Substitutions in a nanobody against a bacterial phosphodiesterase

The target is a glycerophosphoryl diester phosphodiesterase from Gammaproteobacteria. The site is mostly loops, with a short helical stretch and a few strand residues, and it mixes aromatic and charged side chains.

Target sequence: MVAHRGASADAPENTIAAFNSAWEQGADVIEGDFQLTSDGHIVCIHDQDTLRVSGTRLIVKESTLEELKQLDMGWYFHNKSFDEKIPTIQQVFATISDNKKILVEVKCGVEILPVLMQQIQMSNLDLSQIGIIAFDQEVIKQCKLIEPRLIALWLNDFNTINDIGFIISTLLDIKADGLLSNNTTSEQLRNEVIKQGLIYNIWASDDIDTIGI

The binder is a 125-residue nanobody that starts as: QVQLVESGGGSVQAGGSLRLSCAASGYTGSILFNGWFRQAPGKEREGVAALDTGSGSIYYADSVKGRFTVSLDNAKNTVYLQMNSLKPEDTALYYCAAELDRFYLPGGTDDNVYWGQGTQVTVSA

Predicted complex (target, then binder):
Amino acid sequence: MVAHRGASADAPENTIAAFNSAWEQGADVIEGDFQLTSDGHIVCIHDQDTLRVSGTRLIVKESTLEELKQLDMGWYFHNKSFDEKIPTIQQVFATISDNKKILVEVKCGVEILPVLMQQIQMSNLDLSQIGIIAFDQEVIKQCKLIEPRLIALWLNDFNTINDIGFIISTLLDIKADGLLSNNTTSEQLRNEVIKQGLIYNIWASDDIDTIGI
Amino acid sequence: QVQLVESGGGSVQAGGSLRLSCAASGYTGSILFNGWFRQAPGKEREGVAALDTGSGSIYYADSVKGRFTVSLDNAKNTVYLQMNSLKPEDTALYYCAAELDRFYLPGGTDDNVYWGQGTQVTVSA
Repeated sequence: MVAHRGASADAPENTIAAFNSAWEQGADVIEGDFQLTSDGHIVCIHDQDTLRVSGTRLIVKESTLEELKQLDMGWYFHNKSFDEKIPTIQQVFATISDNKKILVEVKCGVEILPVLMQQIQMSNLDLSQIGIIAFDQEVIKQCKLIEPRLIALWLNDFNTINDIGFIISTLLDIKADGLLSNNTTSEQLRNEVIKQGLIYNIWASDDIDTIGI
Repeated sequence: QVQLVESGGGSVQAGGSLRLSCAASGYTGSILFNGWFRQAPGKEREGVAALDTGSGSIYYADSVKGRFTVSLDNAKNTVYLQMNSLKPEDTALYYCAAELDRFYLPGGTDDNVYWGQGTQVTVSA
């Protein structure tokens, strides 16, 4: 079972409470969204600003960790007094036991990678527990250049890219381990990705449990 | 083309009521999250009310509790903000935001969170 942004039905998305709830519910993999702060910390949040999840707007890439930590990231949850603060990636990694895995979705550019690689190296996690996913091709490419052992999947809905040859050549050029797409991609694309020896998975809120990490 | 369209804004005297609507046009999936936000002149945009359809949670800012009510009409893909007992300090540009299901969005996009253009609410003393 893959928990998208943690157990977001039971706790605020992309929070330690949501990730811990996902583990308690028997999740095998969590997914979280990660971005770099102005002072070089990696924080767990989907949007480019904090408005939707905290009720107060701070632009993540223009804010320090200290500023972001002042916000309640679960302001929309009335049934509990969460007072959840924005997690750092270190805090998220600390929730992950042996046998459990994380998909790290990079929501910013390649500037995250030096810090990301350092945080992975400093963690208790084996590289086999971590997958990188991103829409940004350059993030995938640079991730594989820095650490070839780390699984990195290109994330996209490939319906608007009608050229299977282009998709395959892009995967090979950026040295991605595969792609992660929605359920509308053609069987022909799936078969061609697999023929190249690459990973093929489909993005669904409940169905990314088959990521071959 | 997927977009959020607010309506229902306008001018009202203190103590009056307005009902805002936010409709997701060009979209056939479920709305996963919906929020109402406002920006008063010279102030930052702030959260007013939110509905998370996944958790069932409903939140209201302290300044509007008991006066404002959020609701969702799934059949119309429309979210409402019922604003009662309006005060001059409620004067603001009101925005809706929604997280939409990626499976029902055009491909090639990282962003499934949409914002409306805003609708003006003016409350006179």

Residues are numbered sequentially along each chain, not by an antibody scheme. All structures and binding outcomes here are computed, and none is measured. Each step makes substitutions in the parent, the best binder so far.

At the outset, the binder's framework lies against target L51 and R52, and its CDR2 against target W75, Y76 and F77. Its CDR3 reaches a charged region that includes target R5, E105 and K107.

The first step combines I58T in CDR2 with G107E in CDR3. Binder I58 grazes target Y76, and the backbone of G107 hydrogen-bonds to target D157. Does the variant hold the target as well as before? No, it is predicted to hold less well. It has no reliable pose to inspect, but a glutamate might be repelled by target D157 or restrict a backbone that needs glycine's freedom.

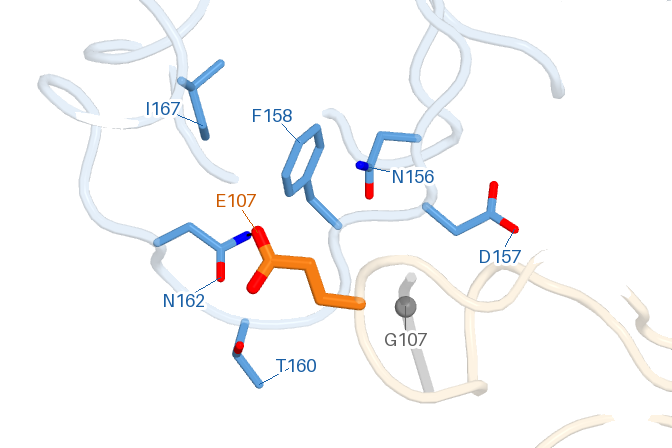
Binder G107E near target N156, D157 and F158, with the old side chain gray, the new one orange and target residues blue. Dashes in these pictures mark polar contacts in a single prediction; the text counts only contacts that most of the models share.

Binder Y59 in CDR2 rests on target W75, Y76 and H78, while T109 in CDR3 brushes target F135. Would Y59N with T109S be worth keeping? Yes, predicted binding improves, and this becomes the parent. N59 still lies against target W75 and now hydrogen-bonds to its backbone, while binder A50 and S57 gain packing on target Y76 and H78. The smaller amide may let CDR2 settle closer, though S109, still brushing target F135, could contribute.

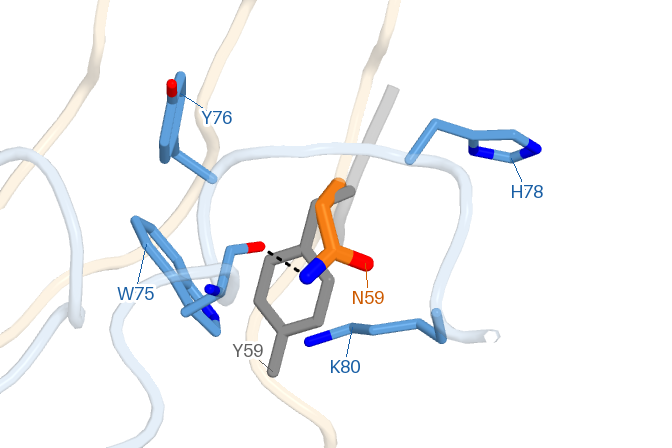
Binder Y59N beside target W75, Y76 and H78.

Binder F33 in CDR1 lies against target R52 and Y76, and S55 in CDR2 against target F77. Would F33L with S55N make the complex more or less stable? Much less stable, by prediction, and no convincing pose emerges. Losing a flat ring or crowding a small residue's space could each be responsible.

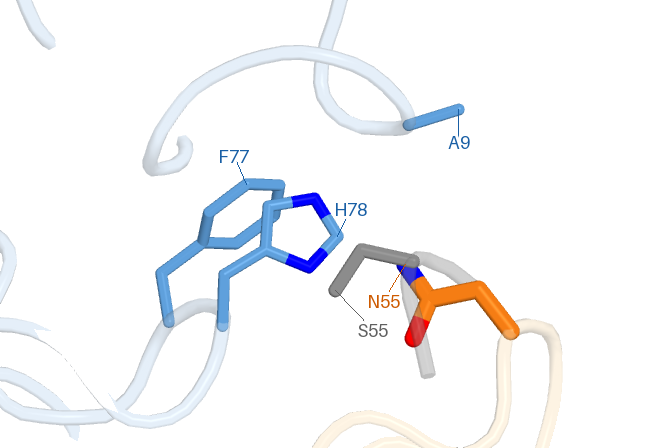
Binder S55N near target A9, F77 and H78.

N59Y restores tyrosine where the binder hydrogen-bonds to target W75, and L105V shortens a CDR3 residue that just reaches target D157. What happens to binding? It is predicted to fall. Y59 packs against target W75 and Y76 without the backbone bond, while V105 gains a main-chain bond to target N159. The lost bond plausibly matters more.

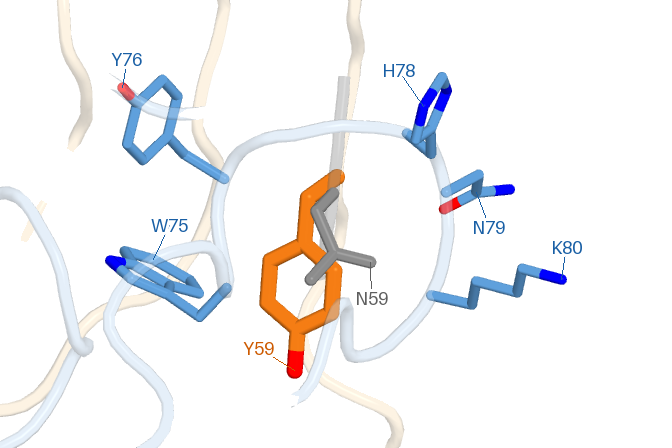
Binder N59Y among target W75, Y76 and H78.

N59Y, at the same contact with target W75, now comes with F103Y in CDR3, where the phenylalanine sits against target N182, W203, A204 and S205. Is complex formation favored or disfavored? The model disfavors it. Y59 does hydrogen-bond to target W75 this time, but Y103 keeps only target S205. Its hydroxyl may fit poorly, although the tyrosine at 59 could also explain the decline.

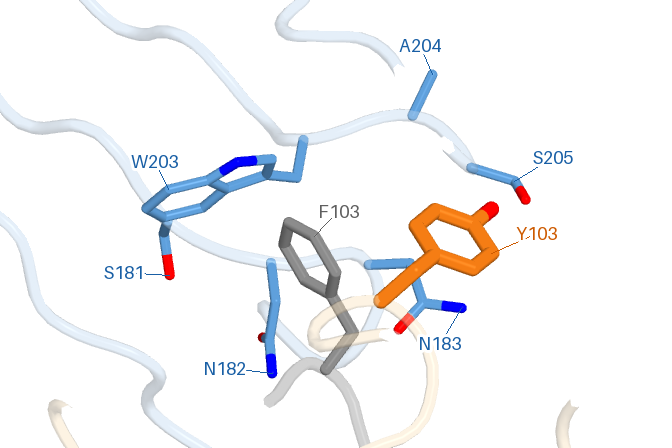
Binder F103Y near target N182, W203 and S205.

Binder D101 in CDR3 makes only a glancing contact with target S205. Does D101H leave binding unchanged? No, predicted binding drops sharply. H101 finds no lasting partner and the pose shifts. Binder F33 and D52 lose their packing, while framework E44 gains a salt bridge to target R57. The aspartate's own contact explains little, so it may help shape the loop.

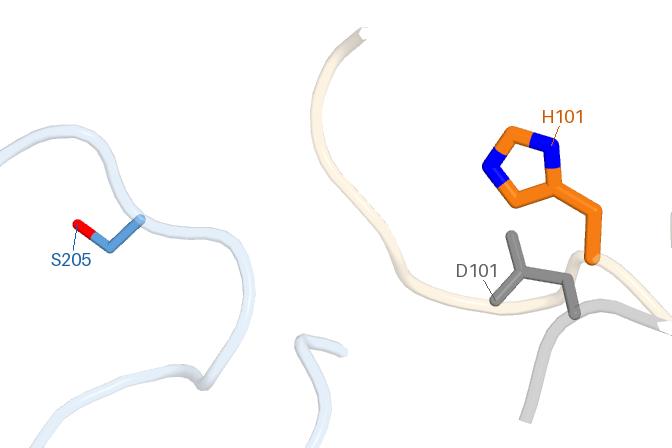
Binder D101H beside target S205.

F103L replaces the binder's ring beside target W203, and V113H alters a CDR3 residue resting on target R52. Does this variant hold on as well as the parent? No, it is predicted to hold far less well, with no dependable pose. Leucine offers less flat surface, and a polar histidine may sit badly against arginine, but the effects cannot be separated.

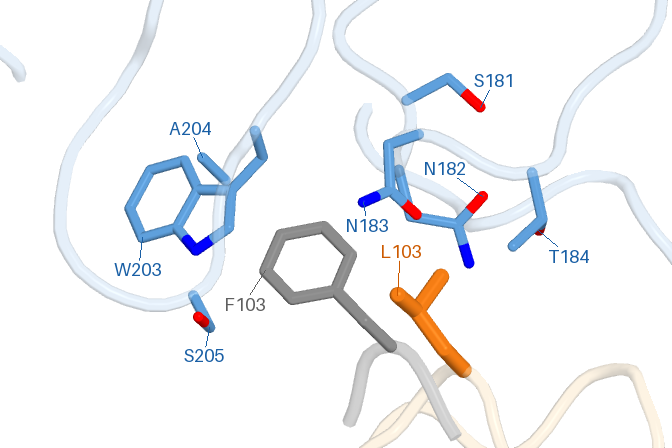
Binder F103L near target N182, W203 and A204.

F33P alone replaces the binder's ring against target R52 and Y76. Would it be worth adopting? No, predicted binding declines steeply, and the binder finds no trustworthy placement. Proline removes the ring and constrains the backbone. Since leucine here also accompanied a large loss, phenylalanine may support the interface or the shape of CDR1.

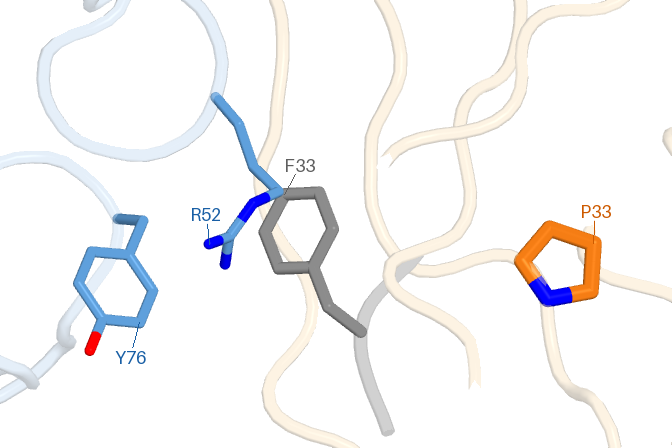
Binder F33P beside target R52 and Y76.

Binder S55 touches target F77. Binder D110 in CDR3 lies on target F135, near target E105, and holds target K107 by a salt bridge and a backbone bond. Would S55F with D110R give a more or less stable complex? Less stable, the model suggests. F55 moves onto target H78, R110 merely grazes target F135, and binder F33 and D52 lose their packing. Reversing the charge beside a lysine is a likely cost, perhaps compounded by the bulk at 55.

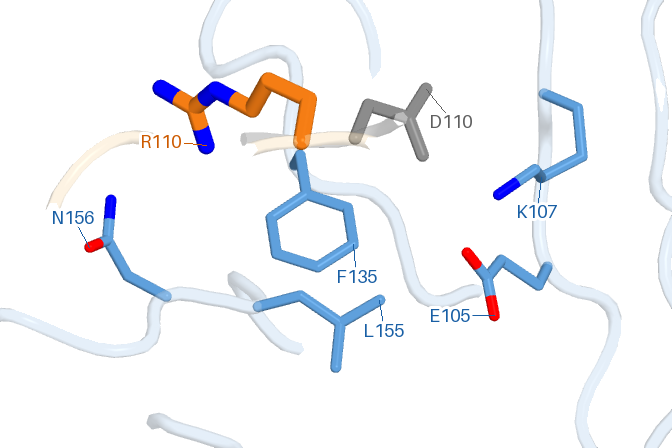
Binder D110R near target E105, K107 and F135.

Binder N112 in CDR3 hydrogen-bonds to target H46. What happens to binding with N112H? It likely goes down, according to the prediction. H112 only skims target R5, H46 and K107. Binder F33 and D52 lose their packing as N34 meets target R52. The ring apparently cannot reproduce the amide's hydrogen bond.

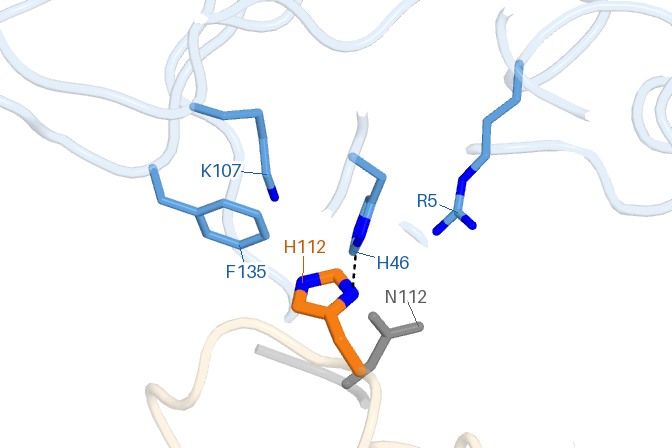
Binder N112H among target R5, H46 and K107.

Binder E99 in CDR3 forms salt bridges with target R5 and R52, as D110 does with target K107. Is complex formation favored by E99D with D110E? It is strongly disfavored in the model, which settles on no clear pose. Both charges are preserved, so side-chain reach probably matters at one position or both.

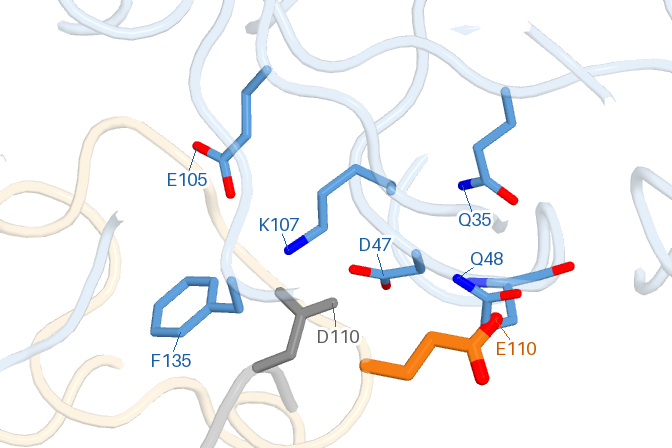
Binder D110E near target E105, K107 and F135.

Binder I58 lightly touches target H78. Binder R102 in CDR3 pairs with target E105 and lies on target F135, close to the like charge of target K107. Do I58N and R102H leave binding unchanged? Yes, predicted binding is about the same, and the parent stays. N58 grazes target N79 and H102 packs against target W203. Binder F33 and D52 lose contacts while N34, E44 and N112 gain some, so the changes may cancel.

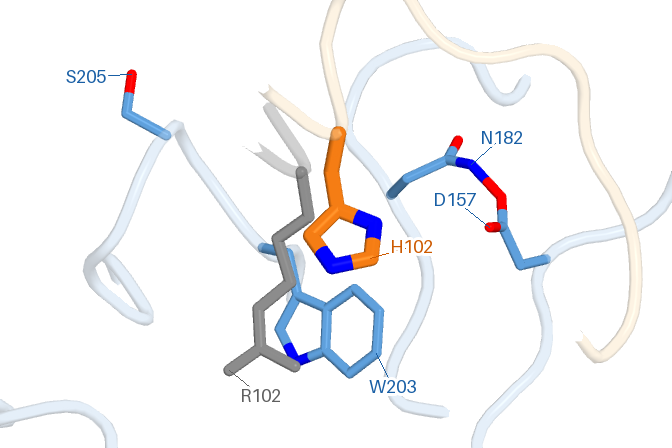
Binder R102H near target D157, N182 and W203.

E99Y replaces the binder's partner for target R5 and R52, and G107R replaces the glycine bonded to target D157. Does the variant hold on as well as before? No, its predicted hold is far weaker, and no credible pose appears. Tyrosine cannot form the salt bridges. Both charges tried at 107 accompany losses, which may reflect a need for glycine, though neither was tested alone.

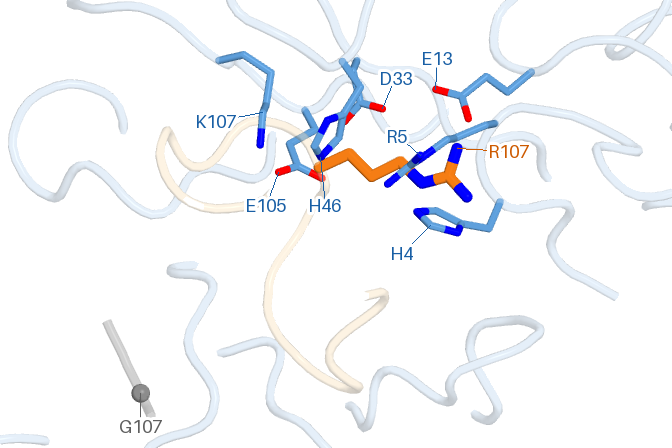
Binder G107R with target R5, E13, H46 and K107.

Binder G54 in CDR2 has no persistent contact with the target. Would G54R be worth keeping? Yes, predicted binding improves, giving a new parent. R54 reaches target E13 and forms a salt bridge, which seems to outweigh the nearby positive charges of target R5 and R52.

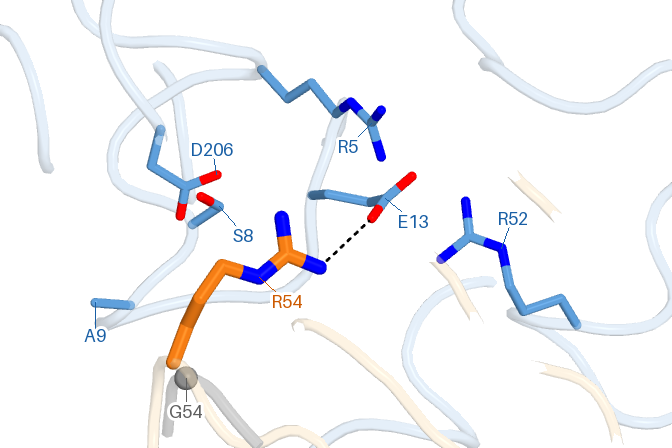
Binder G54R among target R5, E13, R52 and D206.

Binder L32 in CDR1 makes no lasting contact, and V113 rests on target R52. Would L32N with V113I make the complex more or less stable? More stable, by prediction, and both are carried forward. N32 remains uninvolved, while I113 spans target H46 and R52. Binder N34 takes over from F33 at target R52, E44 pairs with target R57, and R54 moves away from target R52. Fuller nonpolar packing may help, but an indirect effect of N32 is also possible.

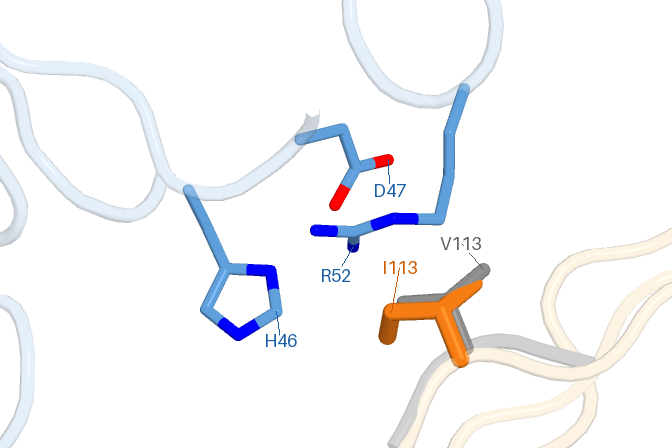
Binder V113I beside target H46, D47 and R52.

In this parent, binder R54 pairs with target D206, while N59 bonds to the backbone of target W75 and lies against target H78. What happens to binding with R54V and N59Q? It is expected to fall. V54 packs against target A9 but cannot form a salt bridge, Q59 makes only faint contacts, and binder D52, S55 and S57 lose their packing. Glutamine, like tyrosine, may be too large to seat CDR2 closely, though the lost charge could matter as much.

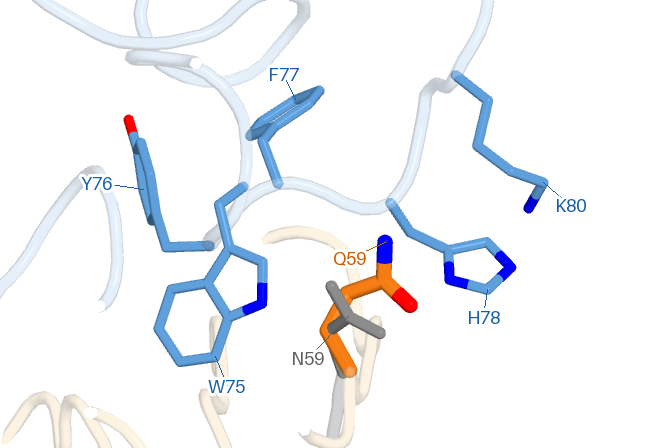
Binder N59Q near target W75, Y76, F77 and H78.

The best design overall carries L32N, G54R, Y59N, T109S and V113I. It has a confidently modelled interface and is predicted to bind far better than the starting nanobody.

Its sequence is: QVQLVESGGGSVQAGGSLRLSCAASGYTGSINFNGWFRQAPGKEREGVAALDTRSGSINYADSVKGRFTVSLDNAKNTVYLQMNSLKPEDTALYYCAAELDRFYLPGGSDDNIYWGQGTQVTVSA

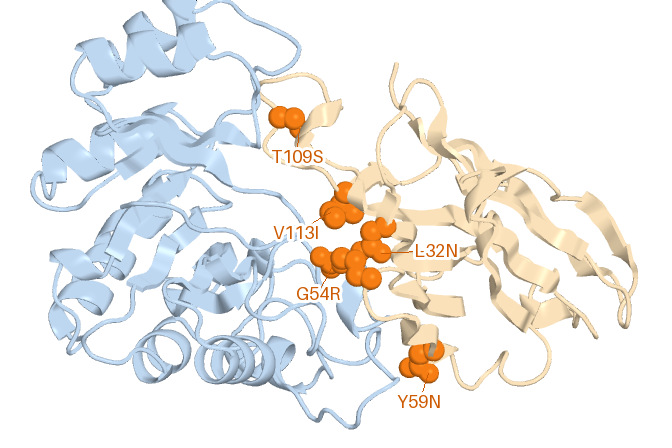
The whole final complex, with the target pale blue, the binder pale orange and side chains that differ from the start as orange spheres.

Against target W75 through H78, the predictions favor compact CDR2 residues, including serine at 55 and an asparagine at 59 that bonds to the target's backbone. They favor arginine at binder 54, within reach of target E13 or D206. Around target H46, L51 and R52, the favored design packs isoleucine at 113 and framework F37, R45 and W115. In CDR3, the predictions favor keeping E99 for target R5, D110 beside target K107, phenylalanine at 103, and D101 and N112.

They argue against proline at binder 33 and histidine at 101 or 112. Less certainly, because the substitutions came in pairs, they disfavor larger residues at 55 and 59, charged residues at 107, and changes to the length or charge of the acids at 99 and 110.